Biochemist: A tryptophan near the end of a helix stands out on this target: a broad, flat, greasy ring that a binder could cover. The target is a phosphopantetheine-binding protein from Cyanophyceae, from the family of small carriers that hold cargo on a flexible arm. Here are the two chains we start from.
Target: SPDAATRNLANSFVLPRNPIEAQLTHIWSEVLGLERIGVKDNFFELGGHSLLATQVLSRINSAFGLDLSVQIMFESPTIAGIASYIQAVEWAAQDSSERKLNHENTEVVEF
Starting binder: SITEEEREERIRRMIQEIRQLIRKMRRALENGEPLSEEPIDALRNFMKIFAEMNDIDLSELFEELDEIEDELLN

Computed backbone of the complex, before any changes:
């Protein structure tokens, strides 16, 4: 069928389904200069590249209080994937933050 | 190009990140620290997306996550 391959290449545009996806869509839109980004769109197919991936990740880390590695952009280059990862690591980061409480003698122990 | 070798190394690094998250969850259960189903479900969802996108088998890690969830429901 001549139209089946075209339909697979025609974008499945999926709107943000939760607040994390919405925030990521906003960040990607600003960095890429695009008004319409689906959460299953591939960052690099949208015109992203290594420098822009670094900028996006910096904003993500700032917005969510995280320290994500840039490798997430290369191995899971969609908003849906990154949002799911953020949900999992927010729990882990909260646990790490709670264990960063001050310890005696003016030194701070961090994880 | 170095793309294939770099891609394999990046996948390996992401798998290690997943293992670290699973270890933290298991430690939380062992130490009686807060853990709910929500972060477990989020990690499971990420693992499904990551495995499908990269055509890799994460069966052992899914089993570990299932074990953690089973212990949580005890």
């Amino acid at each position: 069928s001549p139209d089946a391959a075209t339909r697979n290449l025609a974008n499945s545009f999926v709107l943000p389904r939760n607040p994390i996806e919405a925030q990521l869509t906003h960040i990607w839109s600003e960095v890429l200069g695009l008004e319409r980004i689906g959460v299953k769109d591939n960052f690099f197919e949208l015109g992203g590249h290594s420098l822009l991936a670094t900028q996006v990740l910096s904003r993500i880390n700032s917005a969510f209080g995280l320290d994500l590695s840039v490798q997430i952009m290369f191995e899971s280059p969609t908003i849906a994937g990154i949002a799911s990862y953020i949900q999992a690591v927010e729990w882990a980061a909260q646990d790490s933050s709670e264990r960063k409480l001050n310890h005696e003698n003016t030194e701070v122990v961090e994880f | 190009s170095i793309t294939e070798e770099e891609r394999e190394e990046r996948i390996r690094r992401m798998i290690q990140e997943i293992r670290q998250l699973i270890r933290k969850m298991r430690r939380a259960l062992e130490n009686g620290e807060p853990l709910s189903e929500e972060p477990i479900d989020a990690l499971r969802n990420f693992m499904k997306i990551f495995a499908e996108m990269n055509d890799i088998d994460l069966s052992e890690l899914f089993e570990e996550l299932d074990e953690i969830e089973d212990e949580l429901l005890n």
How does the starting binder sit on that ring?

Structural biologist: The ring is W91 of the target. In the starting model, binder residues K24, M25 and A28 from helix 1, L35 from the loop and P39 from helix 2 surround it. Further along, binder F46 lies among target I72, S76, G81, S84 and Y85, while binder R10 and F50 rest against target F74 and E75, or E75 alone. Keep in mind that every structure and ranking we discuss is computed, so experiments could disagree.

Biochemist: The first candidate carries R13L, in helix 1 of the binder. It swaps a long, charged side chain for a greasy one. How does it compare with the starting design?

Structural biologist: R13L comes out level with it in silico, so the starting design remains the current lead. R13 lies against target Q71, and L13 does the same. Q71 is polar but uncharged, which may be why losing the positive charge costs nothing here.

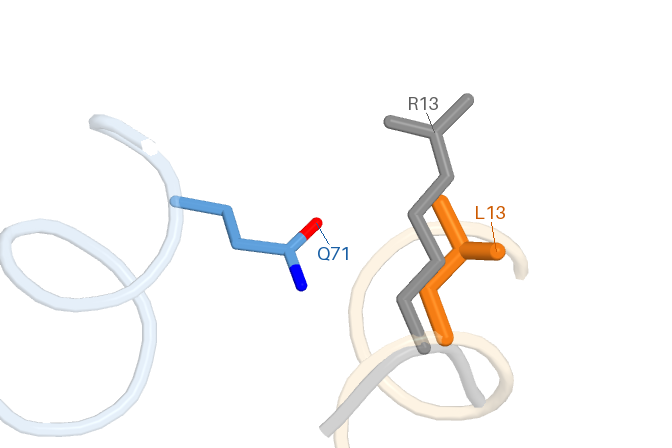
Close-up of R13L, with the old side chain in gray, the new one in orange and the target's Q71 in blue. Only one of the repeated predictions is pictured each time, with dashes for its possible hydrogen bonds; the discussion ignores those that don't recur across predictions.

Biochemist: Next is F50Q, in helix 2, again on the starting design. An aromatic ring gives way to a polar amide. What happens?

Structural biologist: This substitution is expected to hurt, and the lead stays put. F50 rests against target E75. Q50 instead hydrogen-bonds to the backbone of E75 and to S76, and binder E17 picks up a hydrogen bond to target Y85. The candidate therefore gains polar contacts and still falls behind, perhaps because they don't repay the lost greasy surface.

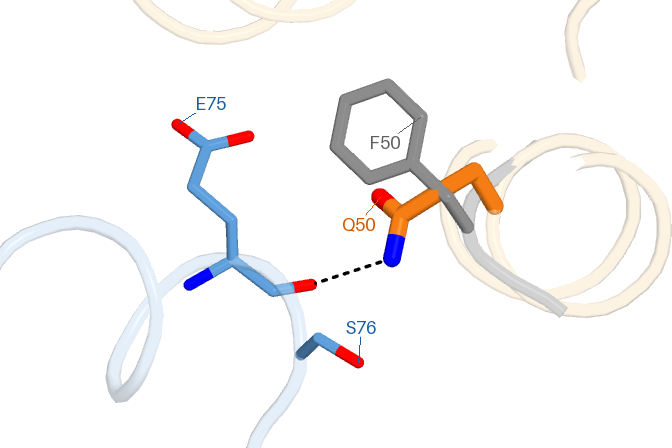
Close-up of F50Q beside the target's E75 and S76.

Biochemist: M14A, in helix 1, trims a long, flexible side chain to a single methyl group. Where does that leave the candidate?

Structural biologist: M14A underperforms the current lead in silico, so it isn't carried forward. M14 touches target I72, whereas A14 keeps no steady contact with the target. Binder E17 gains a hydrogen bond to target Y85, but that doesn't rescue the candidate. The likely reason is size: alanine is too short to replace the greasy contact with I72.

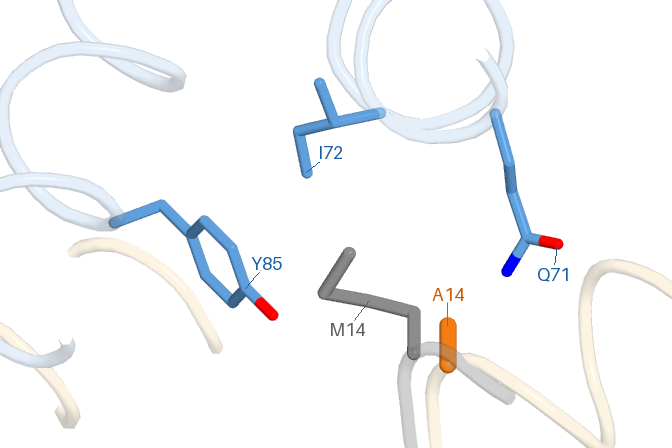
Close-up of M14A, with the target's Q71, I72 and Y85.

Biochemist: Now two substitutions arrive together, M14L in helix 1 and F50L in helix 2. Both put leucine at positions we've just discussed. What does the pair do?

Structural biologist: The pair is predicted to bind more tightly, and it becomes the current lead. L14 reaches target Q71, I72 and E75, where M14 met only I72. L50 still rests against E75, as F50 did. Binder E17 gains hydrogen bonds to target S69 and Y85, while binder E33 loses its salt bridge with target R99. A broader greasy contact at 14 may help, but nothing here separates the two leucines, so neither gets the credit alone.

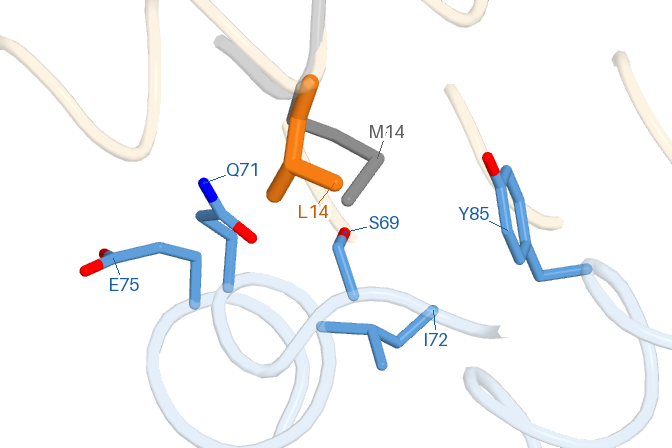
Close-up of M14L, with the target's S69, Q71, I72, E75 and Y85.

Biochemist: From that lead, R7L removes a positive charge near the start of helix 1. Does the candidate gain or lose?

Structural biologist: It loses: R7L is predicted to bind more weakly, and the lead is unchanged. Position 7 only grazes target E75 before and after. The notable change is at a neighbor, since binder R10 no longer forms its salt bridge with E75. Losing that charge pairing is a plausible cause.

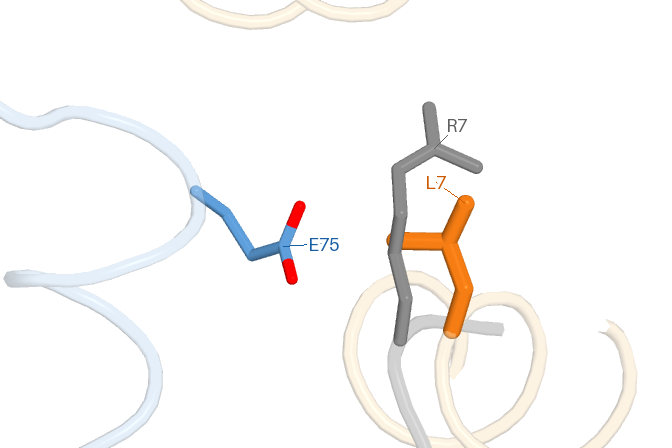
Close-up of R7L next to the target's E75.

Biochemist: Another pair, K24R and A28I, sits in helix 1. One keeps its positive charge in a bulkier head; the other grows from a methyl group to a branched side chain. How do they fare together?

Structural biologist: Together they underperform in silico, and the lead holds. K24 rests on target W91, A92 and D95 and hydrogen-bonds to the backbone of A92; R24 keeps only that hydrogen bond. A28 sits against W91, while I28 merely brushes W91 and D95. The backbone hydrogen bond from binder P34 to W91 also disappears. The extra bulk may disturb the fit around the ring, though the test can't say which substitution is responsible.

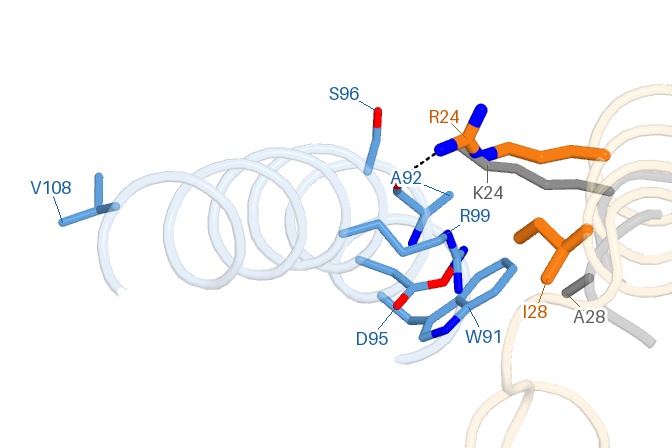
Close-up of K24R and A28I, with the target's W91, A92, D95, S96, R99 and V108.

Biochemist: F46I, in helix 2, replaces an aromatic ring with a smaller, branched greasy side chain. What does the model say?

Structural biologist: F46I is expected to hurt badly, so the lead remains. F46 touches five target residues: I72, S76, G81, S84 and Y85. With I46, the model finds no placement it trusts, so there are no new contacts to interpret. Isoleucine is still greasy, which suggests that the size or aromatic character of phenylalanine matters here.

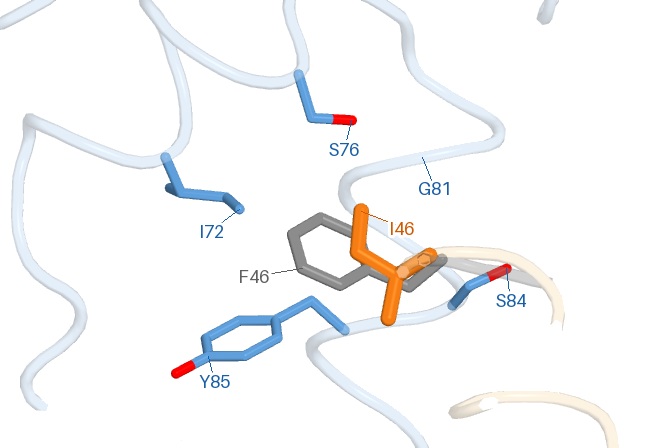
Close-up of F46I, with the target's I72, S76, G81, S84 and Y85.

Biochemist: I49S, also in helix 2, turns a greasy residue into a small polar one. Where does this candidate land?

Structural biologist: I49S outperforms the lead in silico and takes its place. I49 rests against target G81, while S49 makes only light contact with S76, T78 and G81. Binder N45 even loses its hydrogen bond to target S84, so the contact list alone doesn't explain the gain. One possibility is that a small hydroxyl side chain suits a spot beside a serine and a threonine.

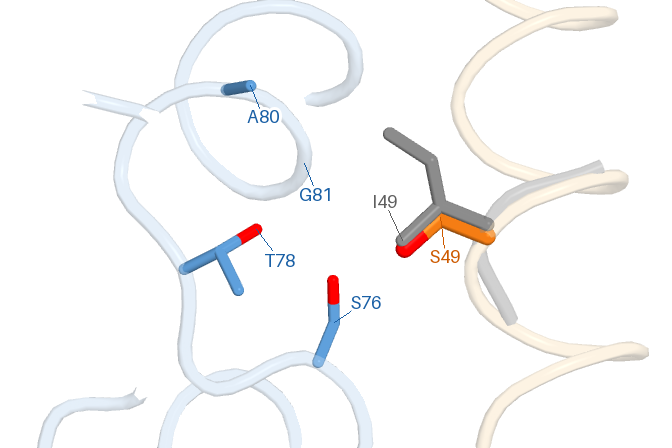
Close-up of I49S, with the target's S76, T78, A80 and G81.

Biochemist: On the new lead, R7Y and R10K come together in helix 1. Position 7 goes from charged to aromatic, and position 10 keeps its charge. Is that enough?

Structural biologist: No, the pair is predicted to bind far more weakly, and the lead stays. R10 rests on target Q71, F74 and E75 and forms a salt bridge with E75; K10 keeps only Q71. Position 7 still just skims E75. Binder R13 and L14 also lose touch with Q71, and E17 loses its hydrogen bond to S69, though binder E38 gains one to Q87. Losing the R10 salt bridge may matter most, but the two substitutions can't be separated.

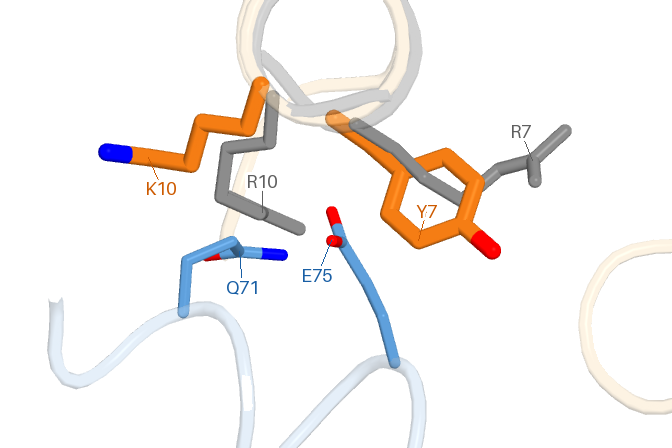
Close-up of R7Y and R10K by the target's Q71 and E75, with the old binder laid onto the new pose.

Biochemist: M25R, in the middle of helix 1, exchanges a greasy side chain for a positively charged one. How does it do against W91?

Structural biologist: It does very poorly: M25R underperforms by a wide margin in silico and is dropped. M25 rests against target W91, but with R25 the model can't settle on a credible pose, so its contacts can't be read. A charged side chain is probably a poor substitute for a greasy one against this ring.

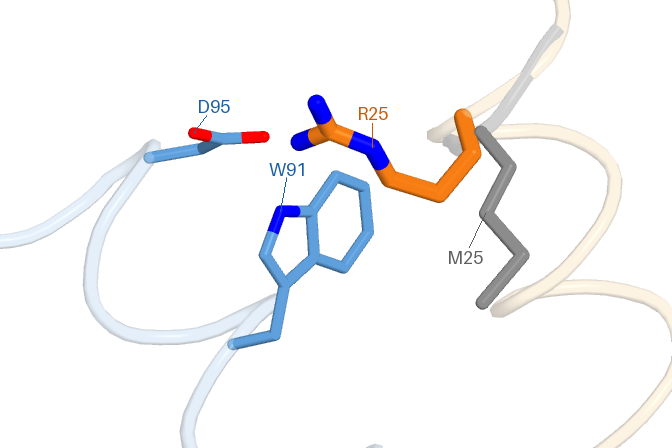
Close-up of M25R near the target's W91 and D95, with the variant laid onto the earlier design's pose.

Biochemist: K24Y, one position before it, gives up a positive charge for an aromatic ring. Does the new ring pay off?

Structural biologist: K24Y is expected to hurt, and by a large amount, so the lead doesn't change. K24 lies against W91, and Y24 covers both W91 and A92. The contacts don't explain the drop. The lost positive charge, with target D95 close by, is one possible reason.

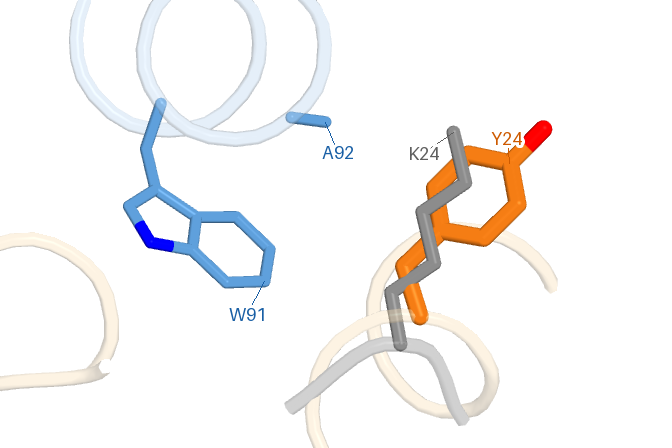
Close-up of K24Y, with the target's W91 and A92.

Biochemist: R13M returns to position 13 in helix 1, this time with a flexible, uncharged side chain. What does it change?

Structural biologist: Essentially nothing: R13M is predicted to bind about as tightly as the lead, which stays as it is. Both R13 and M13 rest against target Q71. As with R13L, the positive charge seems dispensable at this position.

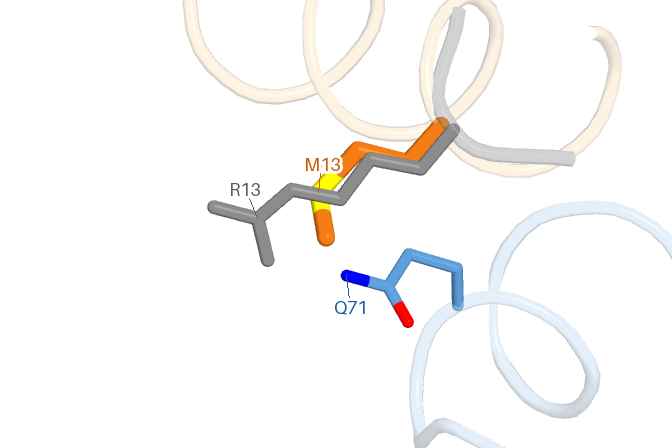
Close-up of R13M beside the target's Q71.

Biochemist: R7K in helix 1 and L35K in the loop come as a pair. The first keeps its charge, and the second puts a charge where there was leucine. What's the verdict?

Structural biologist: The pair is predicted to bind much more weakly and isn't kept. L35 rests against W91; K35 does too, and adds a hydrogen bond to its backbone. Yet the whole pose shifts. Position 7 moves from skimming E75 to skimming Q71, and binder R10 loses F74, E75 and its salt bridge. New contacts from binder I11, M25 and S36 don't make up for that. A charge in place of leucine beside the ring may be unwelcome, but R7K is a confounder.

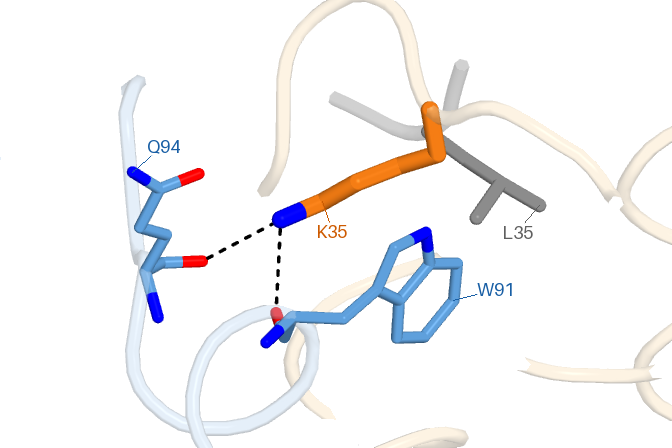
Close-up of L35K, with the target's W91 and Q94.

Biochemist: I11W, in helix 1, installs a much larger aromatic side chain. Does the added surface help?

Structural biologist: I11W is expected to hurt, so the lead is kept. I11 and W11 both rest against target E75. Meanwhile, binder R10 loses its contacts with F74 and E75, including the salt bridge. The large ring may crowd out that arginine.

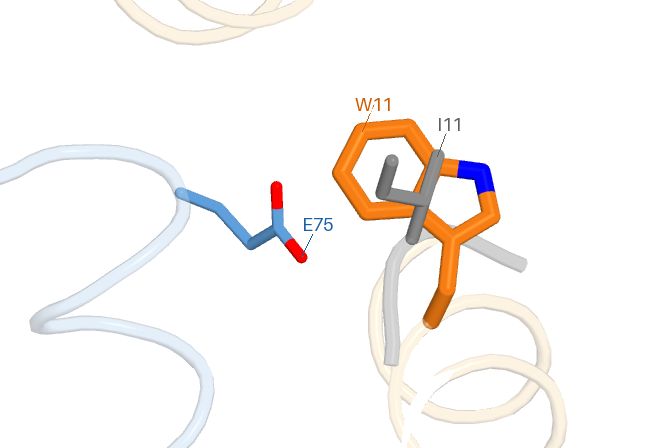
Close-up of I11W next to the target's E75.

Biochemist: At the same position, I11K offers a positive charge to the acidic E75. Does that change the picture?

Structural biologist: It doesn't, because I11K also underperforms the lead in silico. K11 still touches E75, but binder R10 again loses F74, E75 and the salt bridge. A lysine here apparently doesn't replace what R10 provides.

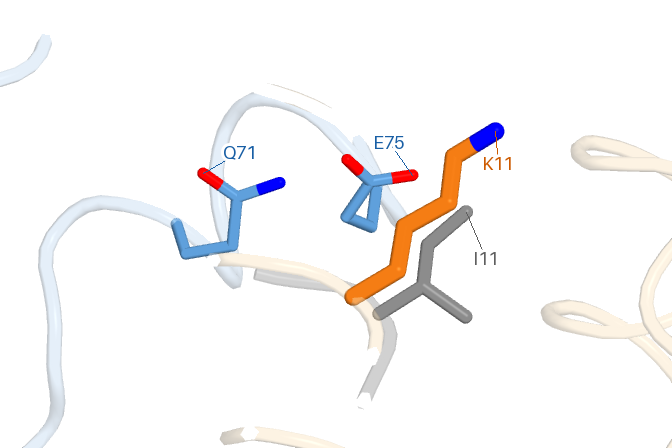
Close-up of I11K, with the target's Q71 and E75.

Biochemist: E38D, in helix 2, shortens an acidic side chain and keeps its charge. Is there any effect?

Structural biologist: None to speak of: E38D ranks alongside the lead, which is retained. Both E38 and D38 touch target Q87 only lightly, so a small change in length probably has little to act on.

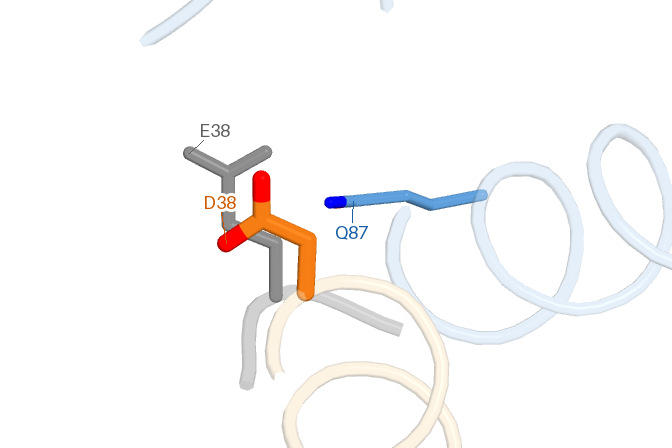
Close-up of E38D beside the target's Q87.

Biochemist: M53Y, toward the end of helix 2, trades a flexible greasy side chain for an aromatic one with a hydroxyl. How does it rank?

Structural biologist: M53Y is predicted to bind more tightly and becomes the current lead. M53 rests against target P77 and T78, while Y53 lies against E75 and P77. Binder A42 now touches A88, and S49 gains a hydrogen bond to S76. An aromatic ring often sits well against proline, which may be part of the benefit.

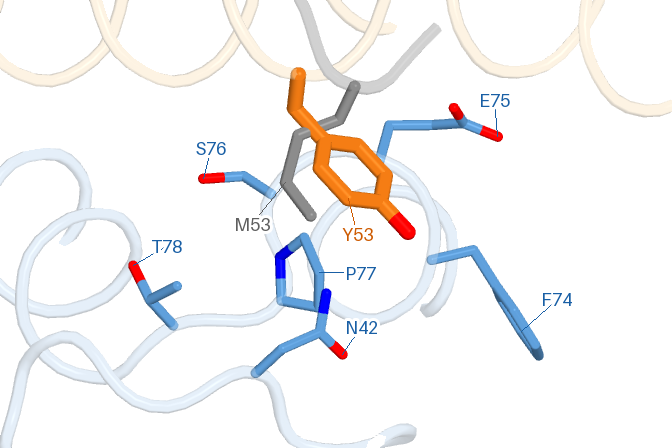
Close-up of M53Y, with the target's N42, F74, E75, S76, P77 and T78.

Biochemist: So which design stands at the end, and how far has it come?

Structural biologist: The M53Y candidate is the overall best. It combines M14L, F50L, I49S and M53Y, and is predicted to bind far more tightly than the starting design.
Final binder: SITEEEREERIRRLIQEIRQLIRKMRRALENGEPLSEEPIDALRNFMKSLAEYNDIDLSELFEELDEIEDELLN

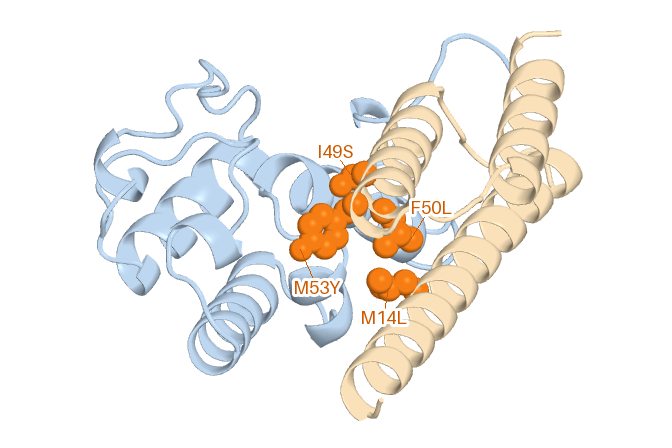
The whole final complex, with the target in pale blue, the binder in pale orange and the side chains that differ from the start as orange spheres.

Biochemist: What does this target want from a binder, then?

Structural biologist: Around target W91, the predictions favor a greasy M25 and a K24 that keeps its positive charge. They also favor leaving A28 and L35 alone, though those two were only changed alongside other residues. Near target E75, they favor R10 with its salt bridge, and I11 rather than tryptophan or lysine, both of which cost R10 its contacts. R7 is best left in place too: leucine there hurts by itself, while tyrosine and lysine were tried only in pairs.

Biochemist: And along the rest of the interface?

Structural biologist: F46 should stay aromatic, since even isoleucine is predicted to fail in the pocket formed by I72, S76, G81, S84 and Y85. Position 14 needs more reach than alanine has, and leucine at 14 and 50 works as a pair. Glutamine at 50 is best avoided, despite its hydrogen bonds. A small serine suits position 49, and tyrosine suits 53, against P77. Positions 13 and 38 tolerate the changes tried, so they're freer to vary. The broader lesson is to check what a substitution does to its neighbors, because a new contact can come at the price of a better one.